The target is a GH25 family lysozyme from Selenomonadaceae, possibly a single domain of the full protein. Enzymes of this family cleave bacterial cell wall peptidoglycan.

Target sequence: MFITHVNNAVAYNLPYGIYYYAHAATIDEAIDEANWVDMQIKTYLNGQNPPLGIWYDAEDKSMLKYNINVAYMIGNFINRLNELNYNYVGLYSSYNWLTNIIDLNLLADYVPIRTAQYYHENSFKLEYPNRICKIWQYTNCKQINNICLDCNIYYE

The site is a patch of helices and adjoining loops, and the binder is a nanobody with this starting sequence: EVQLVESGGGLVQAGGSLRLSCAASGSDSYVLTSRWYRQAPGKQRELVASIFSSGTTNYVDSVKGRFTISRDNAENTLYLQMNSLKPEDTAVYYCWDFRETDDLEEYWGQGTQVTVSS

Computed backbone of the complex, before any changes:
Amino acid sequence: MFITHVNNAVAYNLPYGIYYYAHAATIDEAIDEANWVDMQIKTYLNGQNPPLGIWYDAEDKSMLKYNINVAYMIGNFINRLNELNYNYVGLYSSYNWLTNIIDLNLLADYVPIRTAQYYHENSFKLEYPNRICKIWQYTNCKQINNICLDCNIYYE
Amino acid sequence: EVQLVESGGGLVQAGGSLRLSCAASGSDSYVLTSRWYRQAPGKQRELVASIFSSGTTNYVDSVKGRFTISRDNAENTLYLQMNSLKPEDTAVYYCWDFRETDDLEEYWGQGTQVTVSS
Repeated sequence: MFITHVNNAVAYNLPYGIYYYAHAATIDEAIDEANWVDMQIKTYLNGQNPPLGIWYDAEDKSMLKYNINVAYMIGNFINRLNELNYNYVGLYSSYNWLTNIIDLNLLADYVPIRTAQYYHENSFKLEYPNRICKIWQYTNCKQINNICLDCNIYYE
Repeated sequence: EVQLVESGGGLVQAGGSLRLSCAASGSDSYVLTSRWYRQAPGKQRELVASIFSSGTTNYVDSVKGRFTISRDNAENTLYLQMNSLKPEDTAVYYCWDFRETDDLEEYWGQGTQVTVSS
């Protein structure tokens, strides 16, 4: 499933990004999630940095379980991937979370941020109970929209 | 059911000070973010100050250096210390909480009037 969707994007020479649906409720869990994403890239993408970045999708209520501001998990996920030589790593979240929940003042100004409102063109992420990794193409999505794909990467 | 009740408003001369309080009752839910808003007659409601669960504060430029937002989590109370008040600060002031309840919901107070005379 994940491999098939990524292979189609590569076969058509289309740039792609990865979304990781976050569940971390502690800093250590966020680091574990970053390590798991690195393992998936090495295993299924031959270690290739995704051209359109790696996006930490921080919008699940489970992240609030221990009353740690979500910005700490976000920052540590990004820092860990930066240590692993992934330099295009950003935050994806809903408008509600970006304005009301995540303390963006705790994130470095250079961290890229994308909102779910921009996301309405890919509506598949809501239907799975497990983690969902999505591959997003910014510049040619309409040209390959029949192959703009949801990826499911389980993290439990 | 969470209820927010503002107090501390009133009439004050320009240059004076007021301290607004917003007491929360009906839940011990975790507060993710708290804010003060204000609405002057005939104008839209505007953000005045925010405080996150992390302790980080933000202010609109017109009140920076004069207003201080703070939160006492033990008393479940939000504060706004307003110094060097100006007539243009005249408004109804509303407290606002975003809380980890069953549904991650916002809650509003009913407002307290602040009137600054020249």

Both chains are numbered sequentially, so nanobody positions follow no antibody scheme. All structures and binding effects here are predicted by computer, not measured at the bench.

In the starting model, CDR1 reaches the target's Asn67 and its stretch from Thr99 to Ile101. CDR2 faces target Asn69, Asp103 and Asn105, while CDR3 lies across Lys61, Leu64, Trp97, Asn100 and Ile101. Each mutant is made from the running best, initially the starting design, and compared with it.

The first mutation, F52Y, adds a hydroxyl to a CDR2 ring that rests against target Asp103. It is predicted to be harmful. No reliable pose emerges, so we can only guess that the hydroxyl lacks room or a partner.

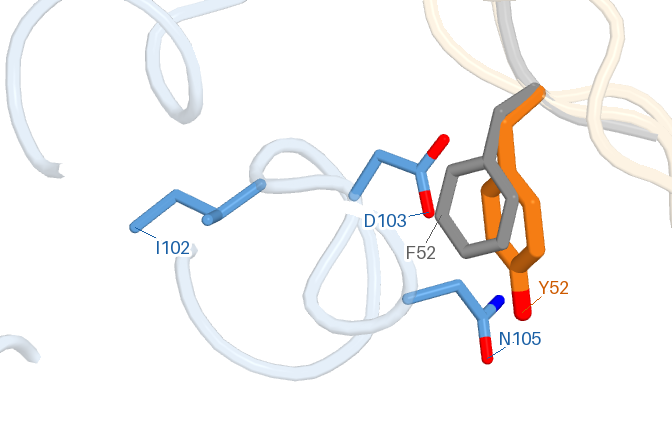
F52Y is overlaid on the earlier pose, with the old side chain in gray, the new one in orange, and target Ile102, Asp103 and Asn105 in blue. These views use one predicted model apiece and draw its polar contacts as dashes; the discussion ignores those that don't recur across predictions.

S54D replaces a CDR2 serine that hydrogen bonds to target Asp103. The prediction is that this is harmful. The mutant's placement is uncertain, but trading a hydrogen bond donor for a carboxylate beside another carboxylate would plausibly cause repulsion.

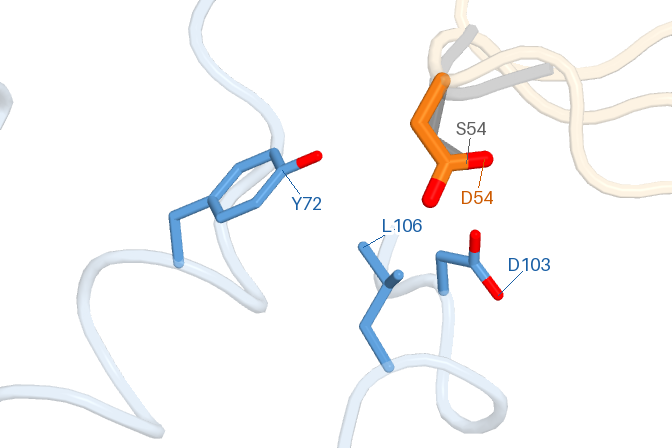
S54D is overlaid on the earlier pose beside target Tyr72, Asp103 and Leu106.

Further along CDR2, N58S shortens the side chain that hydrogen bonds to target Asn105. This too is predicted to be harmful. There is no dependable complex to inspect, though serine may simply fall short of that partner.

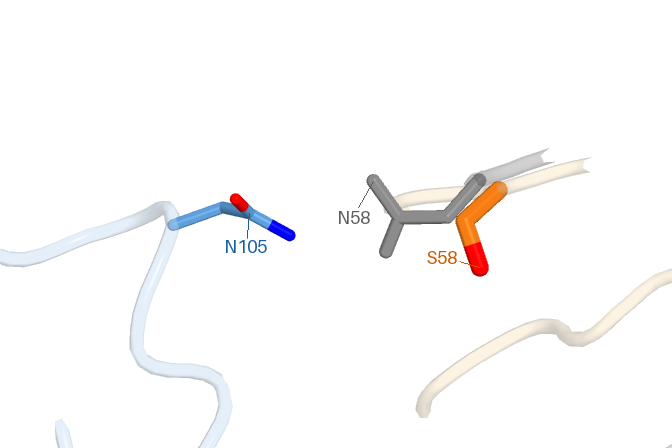
N58S is shown with target Asn105.

In CDR3, T101R changes a residue that hydrogen bonds to target Lys61 through its backbone. The computed effect is harmful, and the pose is unresolved. Arginine could make the same backbone bond, so the cause is unclear, although positive charge near the lysine is a candidate.

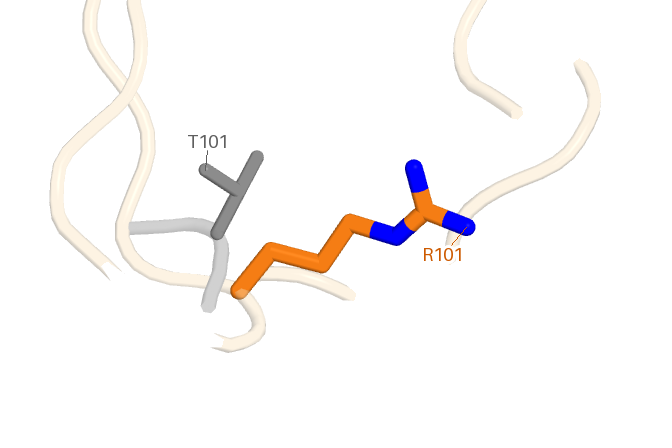
T101R is shown with no target residue close enough to draw.

F52V swaps the ring lying against target Asp103 for a small branched side chain. The swap is predicted to be harmful. The nanobody finds no convincing position, perhaps because valine leaves much of the ring's space empty.

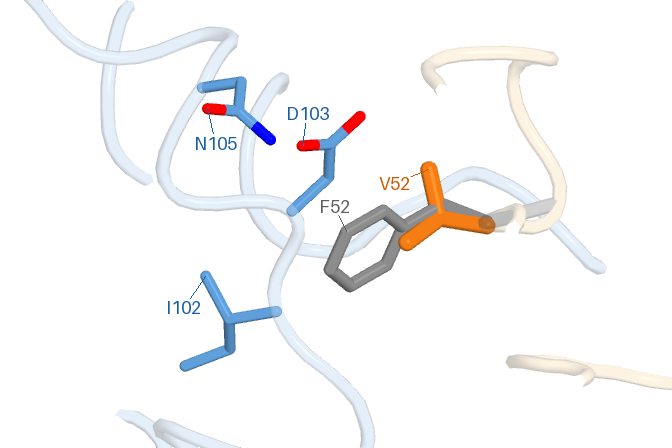
F52V is overlaid on the earlier pose near target Ile102, Asp103 and Asn105.

T56N alters a CDR2 threonine that hydrogen bonds to target Asp103 and leans on both Asp103 and Asn105. It comes out as harmful in the prediction. No trustworthy pose is available to show what asparagine does differently.

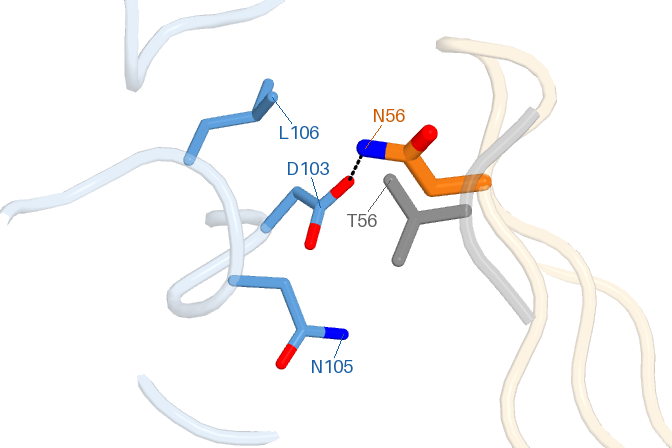
T56N is shown with target Asp103, Asn105 and Leu106.

In CDR1, T33R replaces a threonine hydrogen bonded to the backbone of target Asn100. The mutation is predicted to be harmless but brings no gain, and it is not kept. Arg33 bonds to the backbone of target Thr99, lies against Asn100 and forms a salt bridge with Glu127. That glutamate also engages binder Arg35, Leu47 and Ser50, while binder Ser53 loses its bond to target Asn69. The gains and losses may roughly cancel.

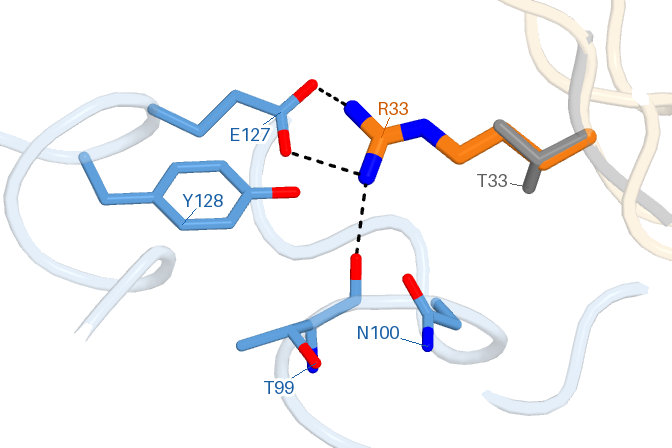
T33R is shown with the old binder overlaid on the new pose, near target Thr99, Asn100, Glu127 and Tyr128.

F98P puts proline in place of a CDR3 ring that covers target Asn100 and Ile101. A harmful effect is predicted. The model gives no firm pose; proline may distort the loop, since it restricts the backbone and removes an amide hydrogen.

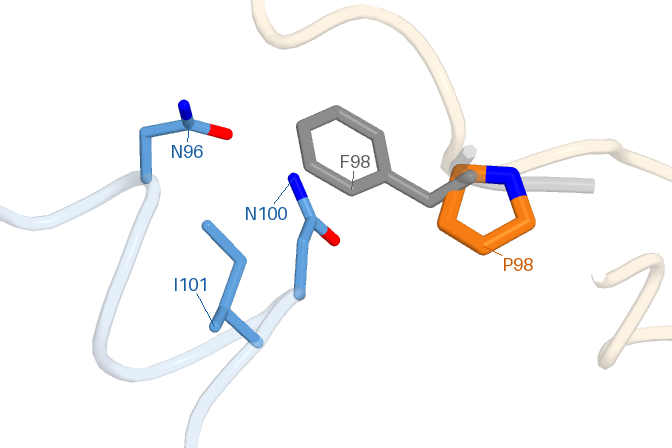
F98P is overlaid on the earlier pose by target Asn96, Asn100 and Ile101.

S53A removes the CDR2 hydroxyl that hydrogen bonds to target Asn69. This is predicted to be harmful. The resulting geometry is uncertain, but losing that bond is the simplest explanation.

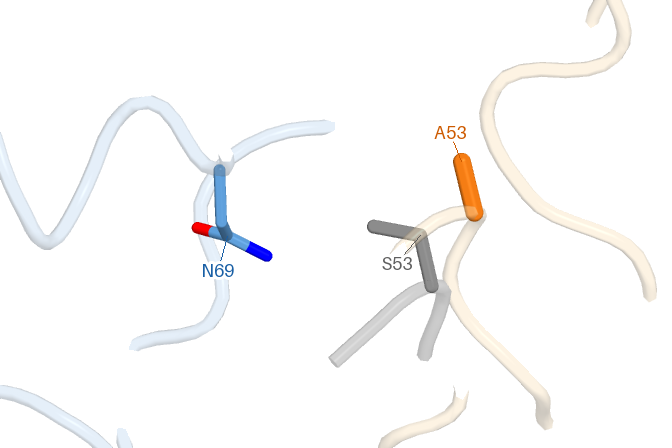
S53A is shown with target Asn69.

F52W enlarges the ring beside target Asp103 to an indole. It is predicted to be very helpful, and this mutant becomes the running best. Trp52 keeps the contact with target Asp103 and extends over Thr99, Asn100 and Ile102. The broader ring probably fills a surface that phenylalanine, tyrosine and valine cannot cover as well.

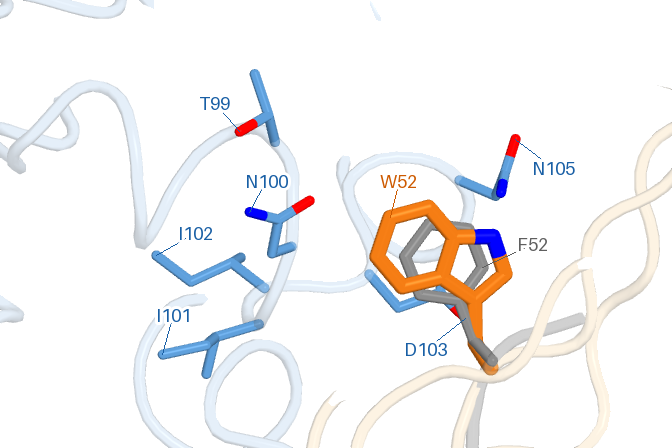
F52W is shown against target Thr99 through Asp103, along with Asn105.

With Trp52 in place, E100L replaces a CDR3 glutamate that rests on target Leu64. The change is predicted to be helpful and is carried forward. Leu100 itself only grazes target Lys61 and Leu64. However, binder Asp103 gains a salt bridge to target Lys61, and binder Leu104 reaches target Ile101. Hydrogen bonds are lost between binder Tyr30 and the target's Asn67 backbone, and between the binder's Asp102 backbone and Lys61. The benefit seems indirect, perhaps a resettling of CDR3 once the glutamate is gone.

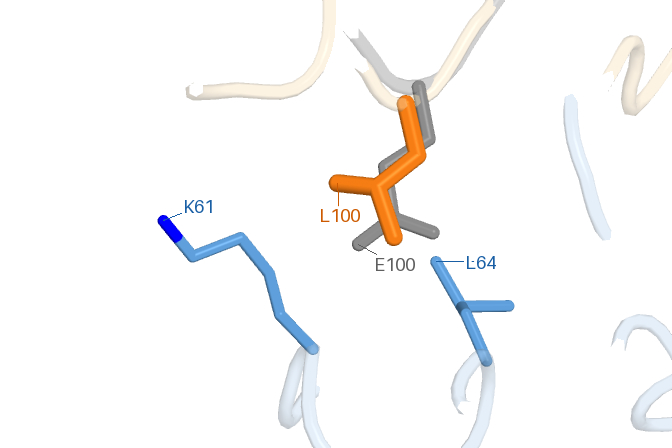
E100L is shown with target Lys61 and Leu64.

T56N now recurs in the double mutant, where the threonine still bonds to target Asp103 and touches Asp103 and Asn105. Here it is predicted to be harmless, with no advantage, so threonine stays. Asn56 retains both interactions with target Asp103 but gives up Asn105. The improved interface may absorb a change that the starting design could not.

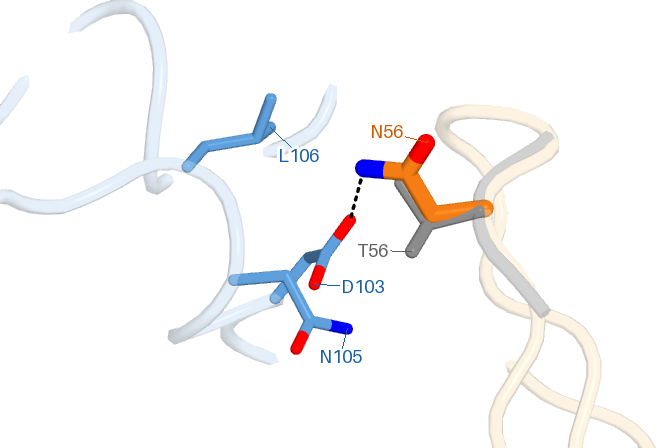
T56N is shown beside target Asp103, Asn105 and Leu106.

S54R puts a long cationic side chain where serine hydrogen bonds to target Asp103 and, in the running best, nestles against Asn69 and Tyr72. It is predicted to be very harmful. No credible pose results, and arginine is probably too bulky here despite the complementary charge nearby.

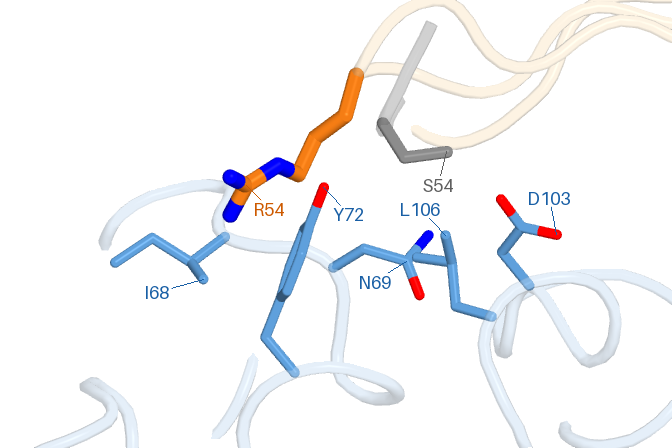
S54R is overlaid on the earlier pose among target Ile68, Asn69, Tyr72, Asp103 and Leu106.

Next door, S53L exchanges the serine bonded to target Asn69 for leucine. The predicted result is very harmful, with no well-defined complex. Like alanine, leucine cannot make the side-chain bond, and its bulk may also crowd the target loop.

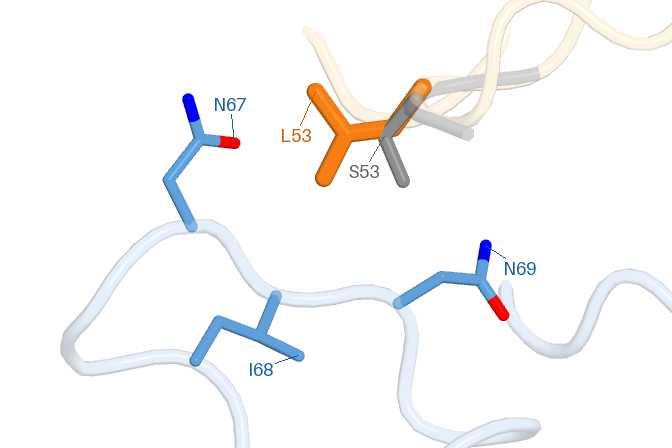
S53L is shown with target Asn67, Ile68 and Asn69.

D103N neutralizes the binder's own Asp103, the CDR3 residue that forms a salt bridge with target Lys61. Predicted to be harmless but no improvement, it is not retained. Asn103 makes only glancing contact with the lysine, while the backbone of binder Asp102 regains its hydrogen bond there. One way of holding Lys61 apparently substitutes for the other.

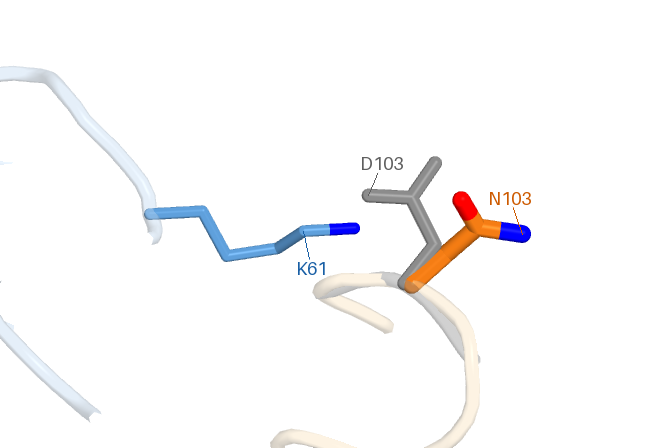
D103N is shown with target Lys61.

S54A strips the hydroxyl from the serine that bonds to target Asp103 and touches Asn69 and Tyr72. This small deletion is predicted to be very harmful. Ala54 merely brushes those residues and target Leu106. Binder Trp52 also loses contact with target Thr99, although binder Tyr30 recovers its bond to the Asn67 backbone. Since alanine should fit easily, the missing hydrogen bond is the likely cause.

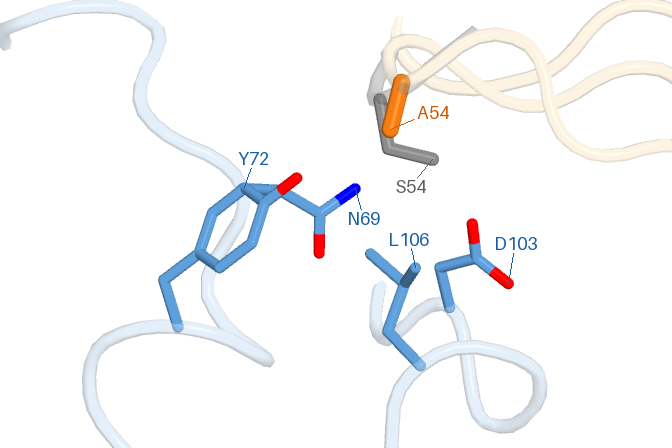
S54A is shown with target Asn69, Tyr72, Asp103 and Leu106.

F98I replaces the CDR3 ring over target Asn100 and Ile101 with a branched aliphatic side chain. It is predicted to be helpful and joins F52W and E100L in the running best. Ile98 contacts only target Ile101. Meanwhile, binder Tyr30 gains hydrogen bonds to the backbone of target Leu64 and Lys65, and binder Leu104 leaves target Lys61. A compact hydrophobic residue may let the neighboring loops seat better, without the backbone constraints of proline.

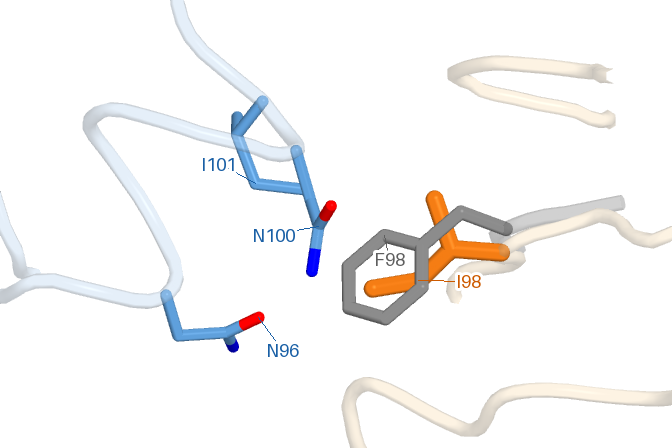
F98I is shown with target Asn96, Asn100 and Ile101.

S54G removes altogether the side chain that bonds to target Asp103 and sits against Asn69 and Tyr72. The mutation is predicted to be very harmful, so serine remains. Gly54 has no persistent contact with the target. Binder Trp52 slips off target Asn100 and Ile101, and binder Tyr30 loses its bond to the Lys65 backbone, while binder Arg35 settles against Asn100. This suggests that the serine helps hold the wider interface in register.

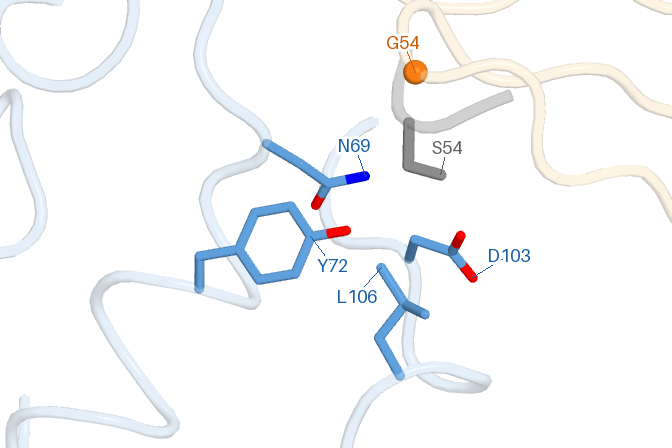
S54G is shown with target Asn69, Tyr72, Asp103 and Leu106.

The best design overall carries F52W, E100L and F98I. It is predicted to be far better than the start, and its interface is modelled with confidence.

Final sequence: EVQLVESGGGLVQAGGSLRLSCAASGSDSYVLTSRWYRQAPGKQRELVASIWSSGTTNYVDSVKGRFTISRDNAENTLYLQMNSLKPEDTAVYYCWDIRLTDDLEEYWGQGTQVTVSS

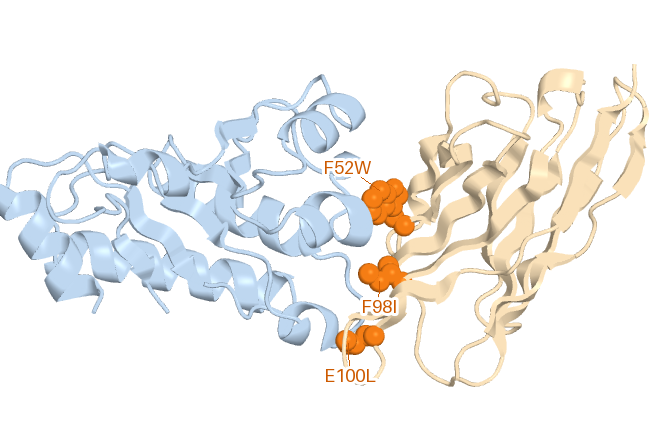
The final complex shows the target in pale blue and the binder in pale orange, with the side chains from F52W, F98I and E100L as orange spheres.

For this target, the predictions favor a broad aromatic ring beside a closely fitted set of polar residues in CDR2. Tryptophan at binder position 52 covers target Asn100 through Asp103. Position 54 needs a small hydrogen bond donor for target Asp103, and serine outperforms aspartate, arginine, alanine and glycine there. Binder Ser53 and Asn58 are best left paired with target Asn69 and Asn105, while position 56 tolerates asparagine only in the improved background. Binder Thr33 and Arg35 supply hydrogen bonds to the target backbone at Asn100 and Thr99.

In CDR3, the predictions favor isoleucine at position 98 against target Ile101 and leucine over glutamate at 100, with binder Leu104 covering target Leu64, Trp97 and Ile101. The salt bridge to target Lys61 appears replaceable. The changes to avoid are loss of the hydroxyls at binder positions 53 and 54, valine or tyrosine at 52, serine at 58, proline at 98 and arginine at 101.